Client: The target is a bacterial ribosomal-protein-alanine N-acetyltransferase, possibly just one domain of it, and the binder is an 88-residue minibinder. The target's sequence is: MTTTSTNKLRYEKLTEDLIPVLQLIEDEAYPEPWTTGMFRDETRNKNSFFYVAYIRDILIGYSGFWLLLDDAHITSVTVESDHRGCGYGREQLSHLIELARTHEALTITLEVRESNLPARTMYLDFGFKDIGFRKGYYAKSGEDAIVMQLSLLQENDSSRCSPHE
The starting binder's sequence is: MTVEEFKEELREIAAKWKEDPSFDANDFVDEFSDIAERFLDENGYGSSTFFPLLKALHEVLKEDLGLAGLRELFPLAFAEAERFWRRR

Predicted structure:
């Protein structure tokens, strides 16, 4: 007889058979949702680390990043509506950070809507910093994006090339 | 536009960033966005063009600007490039 914590998320890599469920969540969660084709691309992209999260066998969200060389670029951290406000966004973000460290990423980067103050606060709490701003990033709304980054390494062992700062 | 021609244009932008204190990271990304769009318009939108574009960007930033420049500019430029990916 095995006892396990009922609050710990279980993760599975995204597979094509789960895309219809993710599409329903995506369509509800975002004004400019990913298409089915974009999710399918994630299942085929060797640079993608994209996971579905479960609590007690209930699918509650998904999260992922693209790893290109030494930067992990978060593509989603999503919690379906009935499970928001329970800390699952933070748990998924923690999982992505640990995964990025395991794959030796030097940085983690993401975009977030300027108006999404709860998400921005969560990212700041994890140590992400605002590093830039993209006007009109979200095409349909015209809303701007804040680009935020977490440094995973504190090493300073090469020439700096940052004349502006 | 070939990948090598794309890289040469990127090197010109990297040189501006190094030499001009008023040319900031947003200026870099704006100019990057223009040449990335031309590359994708001419070569098609898809994984066979998108990831070579990002690899070329990473190579130029690392080679010309070092780790510090790569850390500062690559994530912002990547964010901009992802906008084109979403348009396909």
How does this binder sit?

Consultant: Helices 3 and 4 carry most of the interface. On helix 3, binder Phe50, Phe51 and Leu54 pack against target Trp66, Leu68 and Asn45, while His58 reaches Leu69 and Asp70. On helix 4, Phe78 lies on Trp66, Leu68 and His73, and Leu76 sits among Ile131, Gly132 and Val147. Binder Asp30 and Glu80 both form salt bridges with target Arg134. Everything here, structures and outcomes alike, is computed, not measured: a prediction model's judgement of the interface decides each result, not a bench assay.

Client: Start near the end of helix 4, where binder Arg86 lies on target Met38. What does arginine 86 to methionine do?

Consultant: The replacement is predicted to be neutral, so the starting design remains the template. Arg86 packs on target Met38, and Met86 does the same. The likely reason is that this contact needs only a flexible chain with some greasy length, which both residues offer.

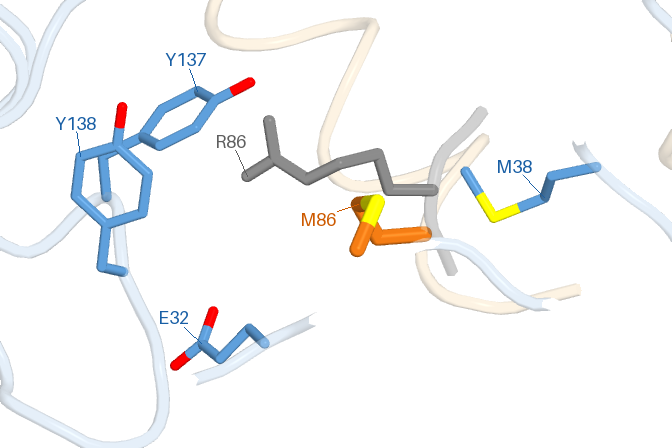
Arginine 86 (gray) and its replacement methionine (orange) on the binder, with target Glu32, Met38, Tyr137 and Tyr138 in blue. These views use one predicted model apiece and draw its polar contacts as dashes; the description keeps to bonds found in a majority of the models.

Client: Now the last residue, in the loop after helix 4. Take arginine 88 to isoleucine, a charged chain exchanged for a greasy one.

Consultant: Computed binding goes down, and the template is unchanged. Arg88 has no lasting contact with the target in this template, and the mutant's side chain can't be placed reliably. The contacts therefore don't explain the loss.

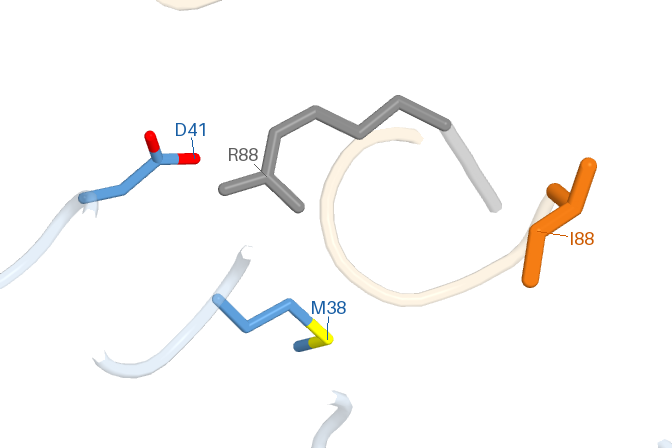
The isoleucine 88 mutant laid onto the earlier design's pose, with target Met38 and Asp41.

Client: At the start of helix 4, binder Leu70 just grazes target Asp70. What about leucine 70 to phenylalanine?

Consultant: Predicted neutral, and the template stays. Phe70 does pack on target Asp71, but the whole pose shifts. Binder Leu54 gains Trp66 and His58 gains Leu68, while Phe51 lets go of Leu68, Phe74 of Asp71 and Arg86 of Met38. The gains and losses plausibly offset each other.

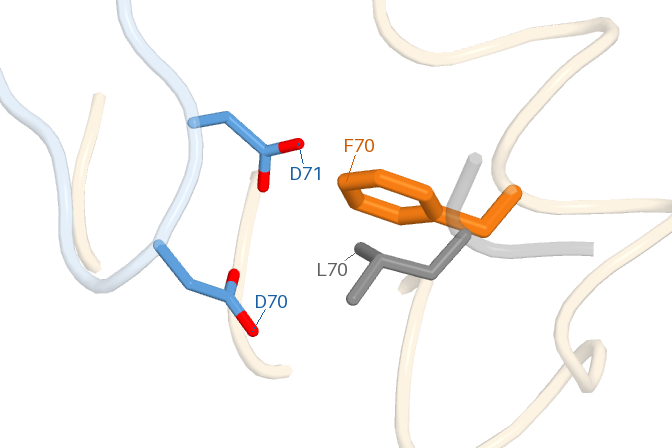
Leucine 70 to phenylalanine on the binder, beside target Asp70 and Asp71.

Client: Close by, binder Leu67 makes only slight contact with target Leu106. Consider leucine 67 to glutamate.

Consultant: This one is predicted to be beneficial, by a plain margin, and the Glu67 mutant becomes the template. The new side chain's own contacts don't explain it: Glu67 sits near target Asp70, and two like charges should repel if anything. Elsewhere, binder Phe51 gains packing on Asn47 and Glu82 on Trp66, while Phe78 loses Leu68. The cause remains open.

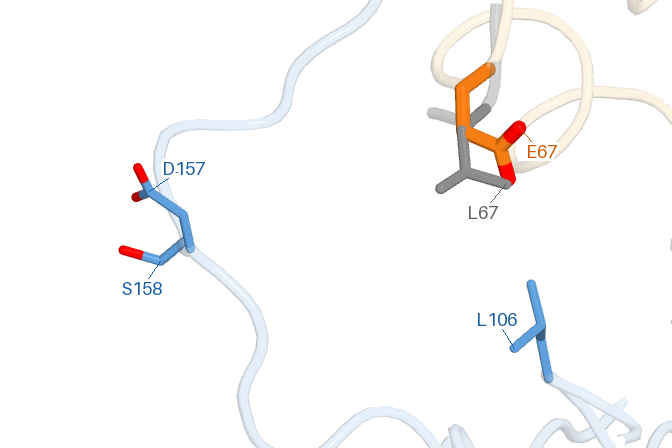
Leucine 67 to glutamate on the binder, with target Leu106, Asp157 and Ser158.

Client: With Glu67 in place, go one turn along helix 4 to arginine 71 to glutamate, which reverses a charge.

Consultant: Computed binding drops, and the Glu67 design stays the template. Neither Arg71 nor Glu71 holds a steady contact with the target here. Around them, Phe78 regains Leu68 and the backbone of Ala79 bonds to Tyr137, but Glu82 loses its hydrogen bond to Tyr137. That mixture doesn't account for the result.

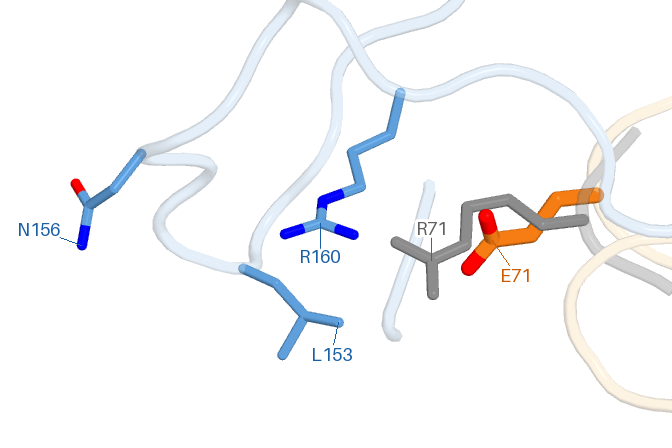
Arginine 71 to glutamate on the binder, with target Leu153, Asn156 and Arg160.

Client: Binder Leu76 is in the middle of helix 4, packed on target Gly132 and Val147. How does leucine 76 to valine fare, with its shorter side chain?

Consultant: It is predicted to be strongly deleterious, and the template holds. Val76 still touches Val147 but no longer reaches Gly132, probably because the smaller side chain fills less of the space. Binder Arg88 picks up a salt bridge with Glu26 and packing on Tyr30 and Trp34, yet these gains don't rescue the mutant.

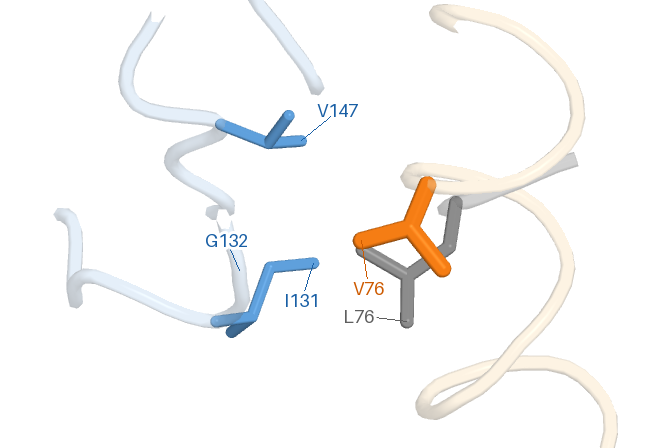
Leucine 76 to valine on the binder, with target Ile131, Gly132 and Val147.

Client: Binder Phe74, also on helix 4, packs on target Leu68 and Asp71. What follows from phenylalanine 74 to tryptophan?

Consultant: The prediction is deleterious, so there is no new template. Trp74 keeps Leu68 and exchanges its packing on Asp71 for a hydrogen bond to that residue. Meanwhile His58 loses its hydrogen bond to Asp70, and Glu82 its packing on Trp66. One inference is that the larger ring disturbs its neighbors by more than its new polar contact returns.

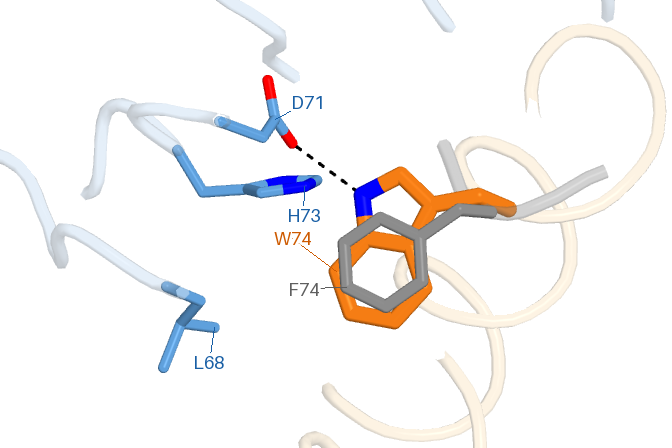
Phenylalanine 74 to tryptophan on the binder, with target Leu68, Asp71 and His73.

Client: One turn further along, binder Phe78 packs on target Trp66 and His73. Try the same exchange there: phenylalanine 78 to tryptophan.

Consultant: Computed binding goes up by a large margin, and this mutant, carrying both Glu67 and Trp78, is the new template. Trp78 keeps Trp66 and His73 and adds Leu68 and Asp71. The wider aromatic surface likely covers more of this patch. On helix 3, Ser47 now hydrogen-bonds to target Asp41 through both side chain and backbone, and packs on Trp66. There are costs too: His58 loses its hydrogen bond to Asp70, Phe51 loses Asn45 and Glu82 loses Trp66.

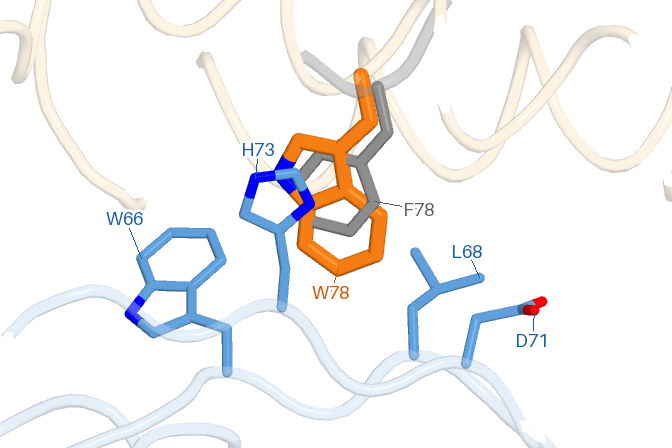
Phenylalanine 78 to tryptophan on the binder, with target Trp66, Leu68, Asp71 and His73.

Client: Return to binder Leu76, which in this template packs on target Ile131, Gly132 and Val147. Does leucine 76 to tryptophan suit the same spot?

Consultant: No, it is predicted to be far worse, and the template is kept. Trp76 packs only on Gly132 and bonds to the backbone of Ile131, giving up Val147. Binder Pro75 also loses Thr109, and Arg87 its contacts with Tyr137 and Tyr138. Since valine fails here as well, the site seems to want a greasy side chain of leucine's size.

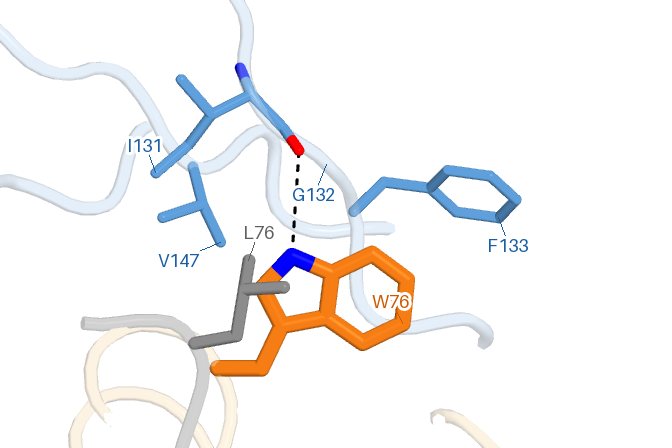
Leucine 76 to tryptophan on the binder, with target Ile131, Gly132, Phe133 and Val147.

Client: Binder Ser47, at the start of helix 3, has those two hydrogen bonds to target Asp41 and packs on Asn45 and Trp66. What about serine 47 to histidine?

Consultant: Strongly deleterious, by prediction; the template stands. His47 packs on Asp41, Asn45 and Trp66 and hydrogen-bonds to Asn45, but both bonds to Asp41 are gone. Phe51, Leu54 and His58 each lose a packing contact as well. A small polar residue probably fits here where a bulky ring pushes its neighbors away.

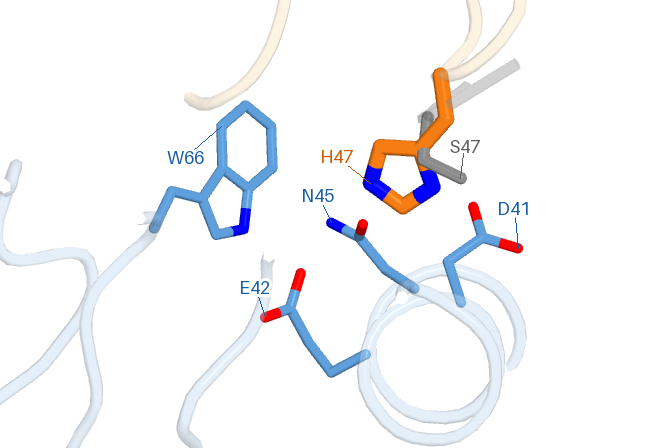
Serine 47 to histidine on the binder, with target Asp41, Glu42, Asn45 and Trp66.

Client: Binder Arg88 is much busier in this template: a salt bridge with target Glu26, packing on Tyr30 and Trp34, and hydrogen bonds to Glu32, Thr75, Ser76 and Arg113. Consider arginine 88 to glutamine, polar but uncharged.

Consultant: Computed binding falls, and the template is unchanged. Gln88 keeps none of those contacts and packs on Met38 instead. Glutamine has no charge to pair with Glu26, which is a likely part of the loss. On helix 3, Ser47 and Leu54 let go of Trp66, and Phe51 of Leu68.

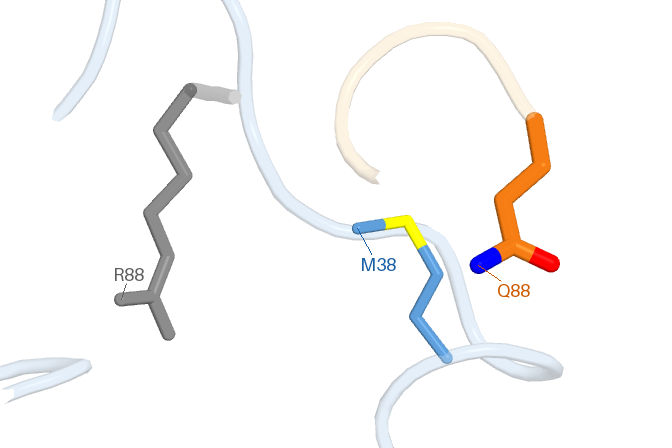
Arginine 88 to glutamine, with the old binder laid onto the new pose and target Met38 shown.

Client: On helix 3, binder His58 packs on target Leu68 and Leu69, with Asp70 and Asp71 nearby. How about histidine 58 to arginine?

Consultant: The mutant is predicted to be deleterious, and the template remains. Arg58 does form salt bridges with both aspartates, and it keeps Leu69 but loses Leu68. Opposite charges alone evidently don't secure a gain in the prediction; the lost packing on Leu68 may weigh more.

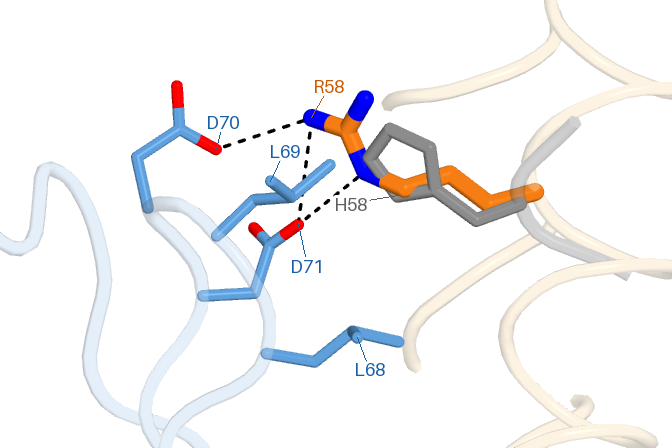
Histidine 58 to arginine on the binder, with target Leu68, Leu69, Asp70 and Asp71.

Client: Binder Ala79, on helix 4, packs on target Glu111 and Val147, and its backbone bonds to Tyr137. What happens with alanine 79 to lysine, given that acidic neighbor?

Consultant: Computed binding goes down sharply, and the template stays put. Lys79 can't be placed with any confidence, so its contacts can't be read. A plausible reason is size: a long charged chain has to fit where a very small one packs against the target.

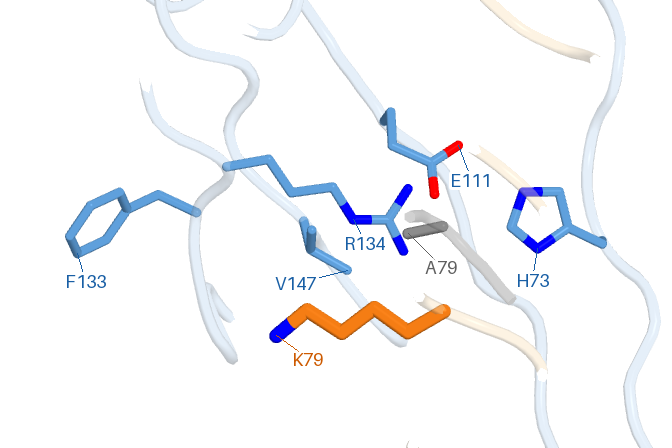
Alanine 79 to lysine on the binder, with target His73, Glu111, Phe133, Arg134 and Val147.

Client: Back to binder Phe74, now packing on target Asp71 alone. Phenylalanine 74 to tyrosine adds just a hydroxyl.

Consultant: It is predicted to be deleterious, so the template carries on. Tyr74 packs on Asp71 as before, so its own contacts don't explain the drop. Nearby, Leu54 loses Trp66, His58 loses Leu68, and the backbone of Arg83 loses its bond to Tyr137, while Phe51 gains Asn45.

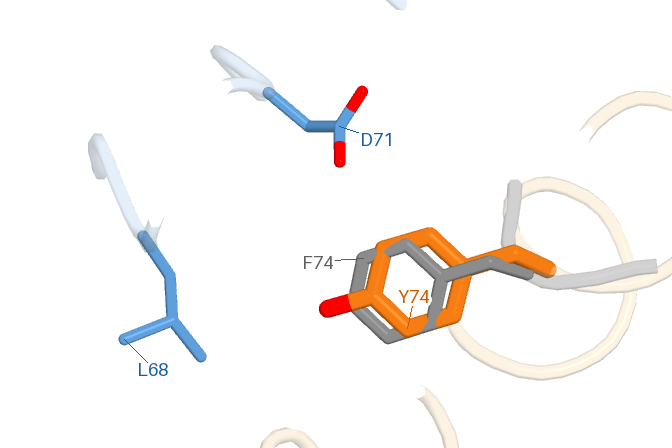
Phenylalanine 74 to tyrosine on the binder, with target Leu68 and Asp71.

Client: Binder Glu80, on helix 4, forms a salt bridge with target Arg134. What does glutamate 80 to isoleucine do?

Consultant: Far worse, according to the prediction, and the template is retained. Ile80 has no steady contact with the target. An uncharged side chain can't pair with Arg134, which probably explains much of the loss. Leu54, His58 and Ala79 each drop a packing contact too.

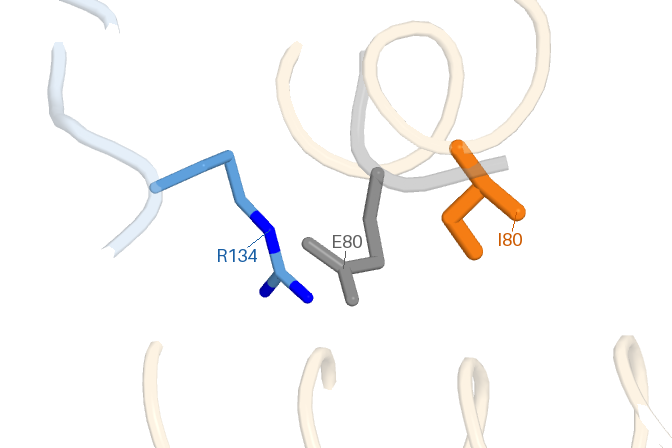
Glutamate 80 to isoleucine on the binder, with target Arg134.

Client: In the closing loop, binder Arg87 has a salt bridge with target Glu32, a hydrogen bond to the backbone of Tyr137, and packing on Tyr137, Tyr138 and Ala139. Is arginine 87 to tyrosine a fair exchange?

Consultant: Not by prediction: the replacement is deleterious, and the template keeps its place. Tyr87 only packs on Glu32. The salt bridge and every contact with residues 137 to 139 disappear, and tyrosine carries no positive charge to restore the pairing. Ser47 and Leu54 also lose Trp66.

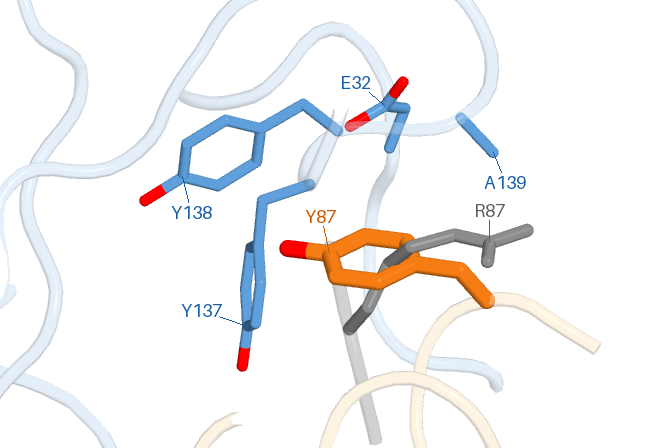
Arginine 87 to tyrosine, with the old binder laid onto the new pose and target Glu32, Tyr137, Tyr138 and Ala139 shown.

Client: Which design stands best, then, and how does it compare with the start?

Consultant: The template with leucine 67 to glutamate and phenylalanine 78 to tryptophan. It is predicted to be far better than the starting design, with a confidently modelled interface, though whether it really binds is unknown. Its sequence is: MTVEEFKEELREIAAKWKEDPSFDANDFVDEFSDIAERFLDENGYGSSTFFPLLKALHEVLKEDLGEAGLRELFPLAWAEAERFWRRR

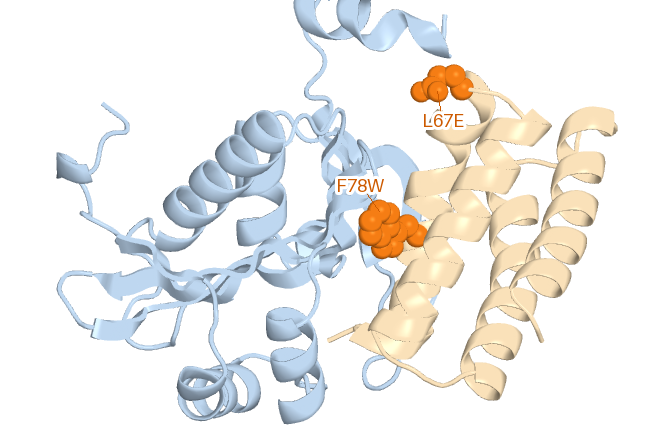
The whole final complex, target in pale blue and binder in pale orange, with the side chains that differ from the start as orange spheres.

Client: What does this target want from a binder?

Consultant: The predictions favor a broad aromatic side chain at binder position 78, spread over target Trp66, Leu68, Asp71 and His73. That doesn't extend to every aromatic site: at 74, phenylalanine is preferred to both tryptophan and tyrosine. Position 76 wants leucine against Ile131, Gly132 and Val147, as valine and tryptophan are both far worse. Position 79 favors tiny alanine over lysine.

Polar sites call for specific partners. Keep serine at 47 for Asp41, glutamate at 80 for Arg134, and arginine at 87 and 88 for Glu32 and Glu26. At 58, histidine packing on Leu68 and Leu69 is preferred to arginine, despite the aspartates nearby.

Some preferences lack a contact-based explanation: glutamate is favored at 67, and arginine over glutamate at 71. Positions 70 and 86 look tolerant, but each was tried with one replacement, and only in the starting design. What to avoid, then, is bulk where the fit is close, loss of a charge that has a partner, and the assumption that a new salt bridge or hydrogen bond makes up for lost packing.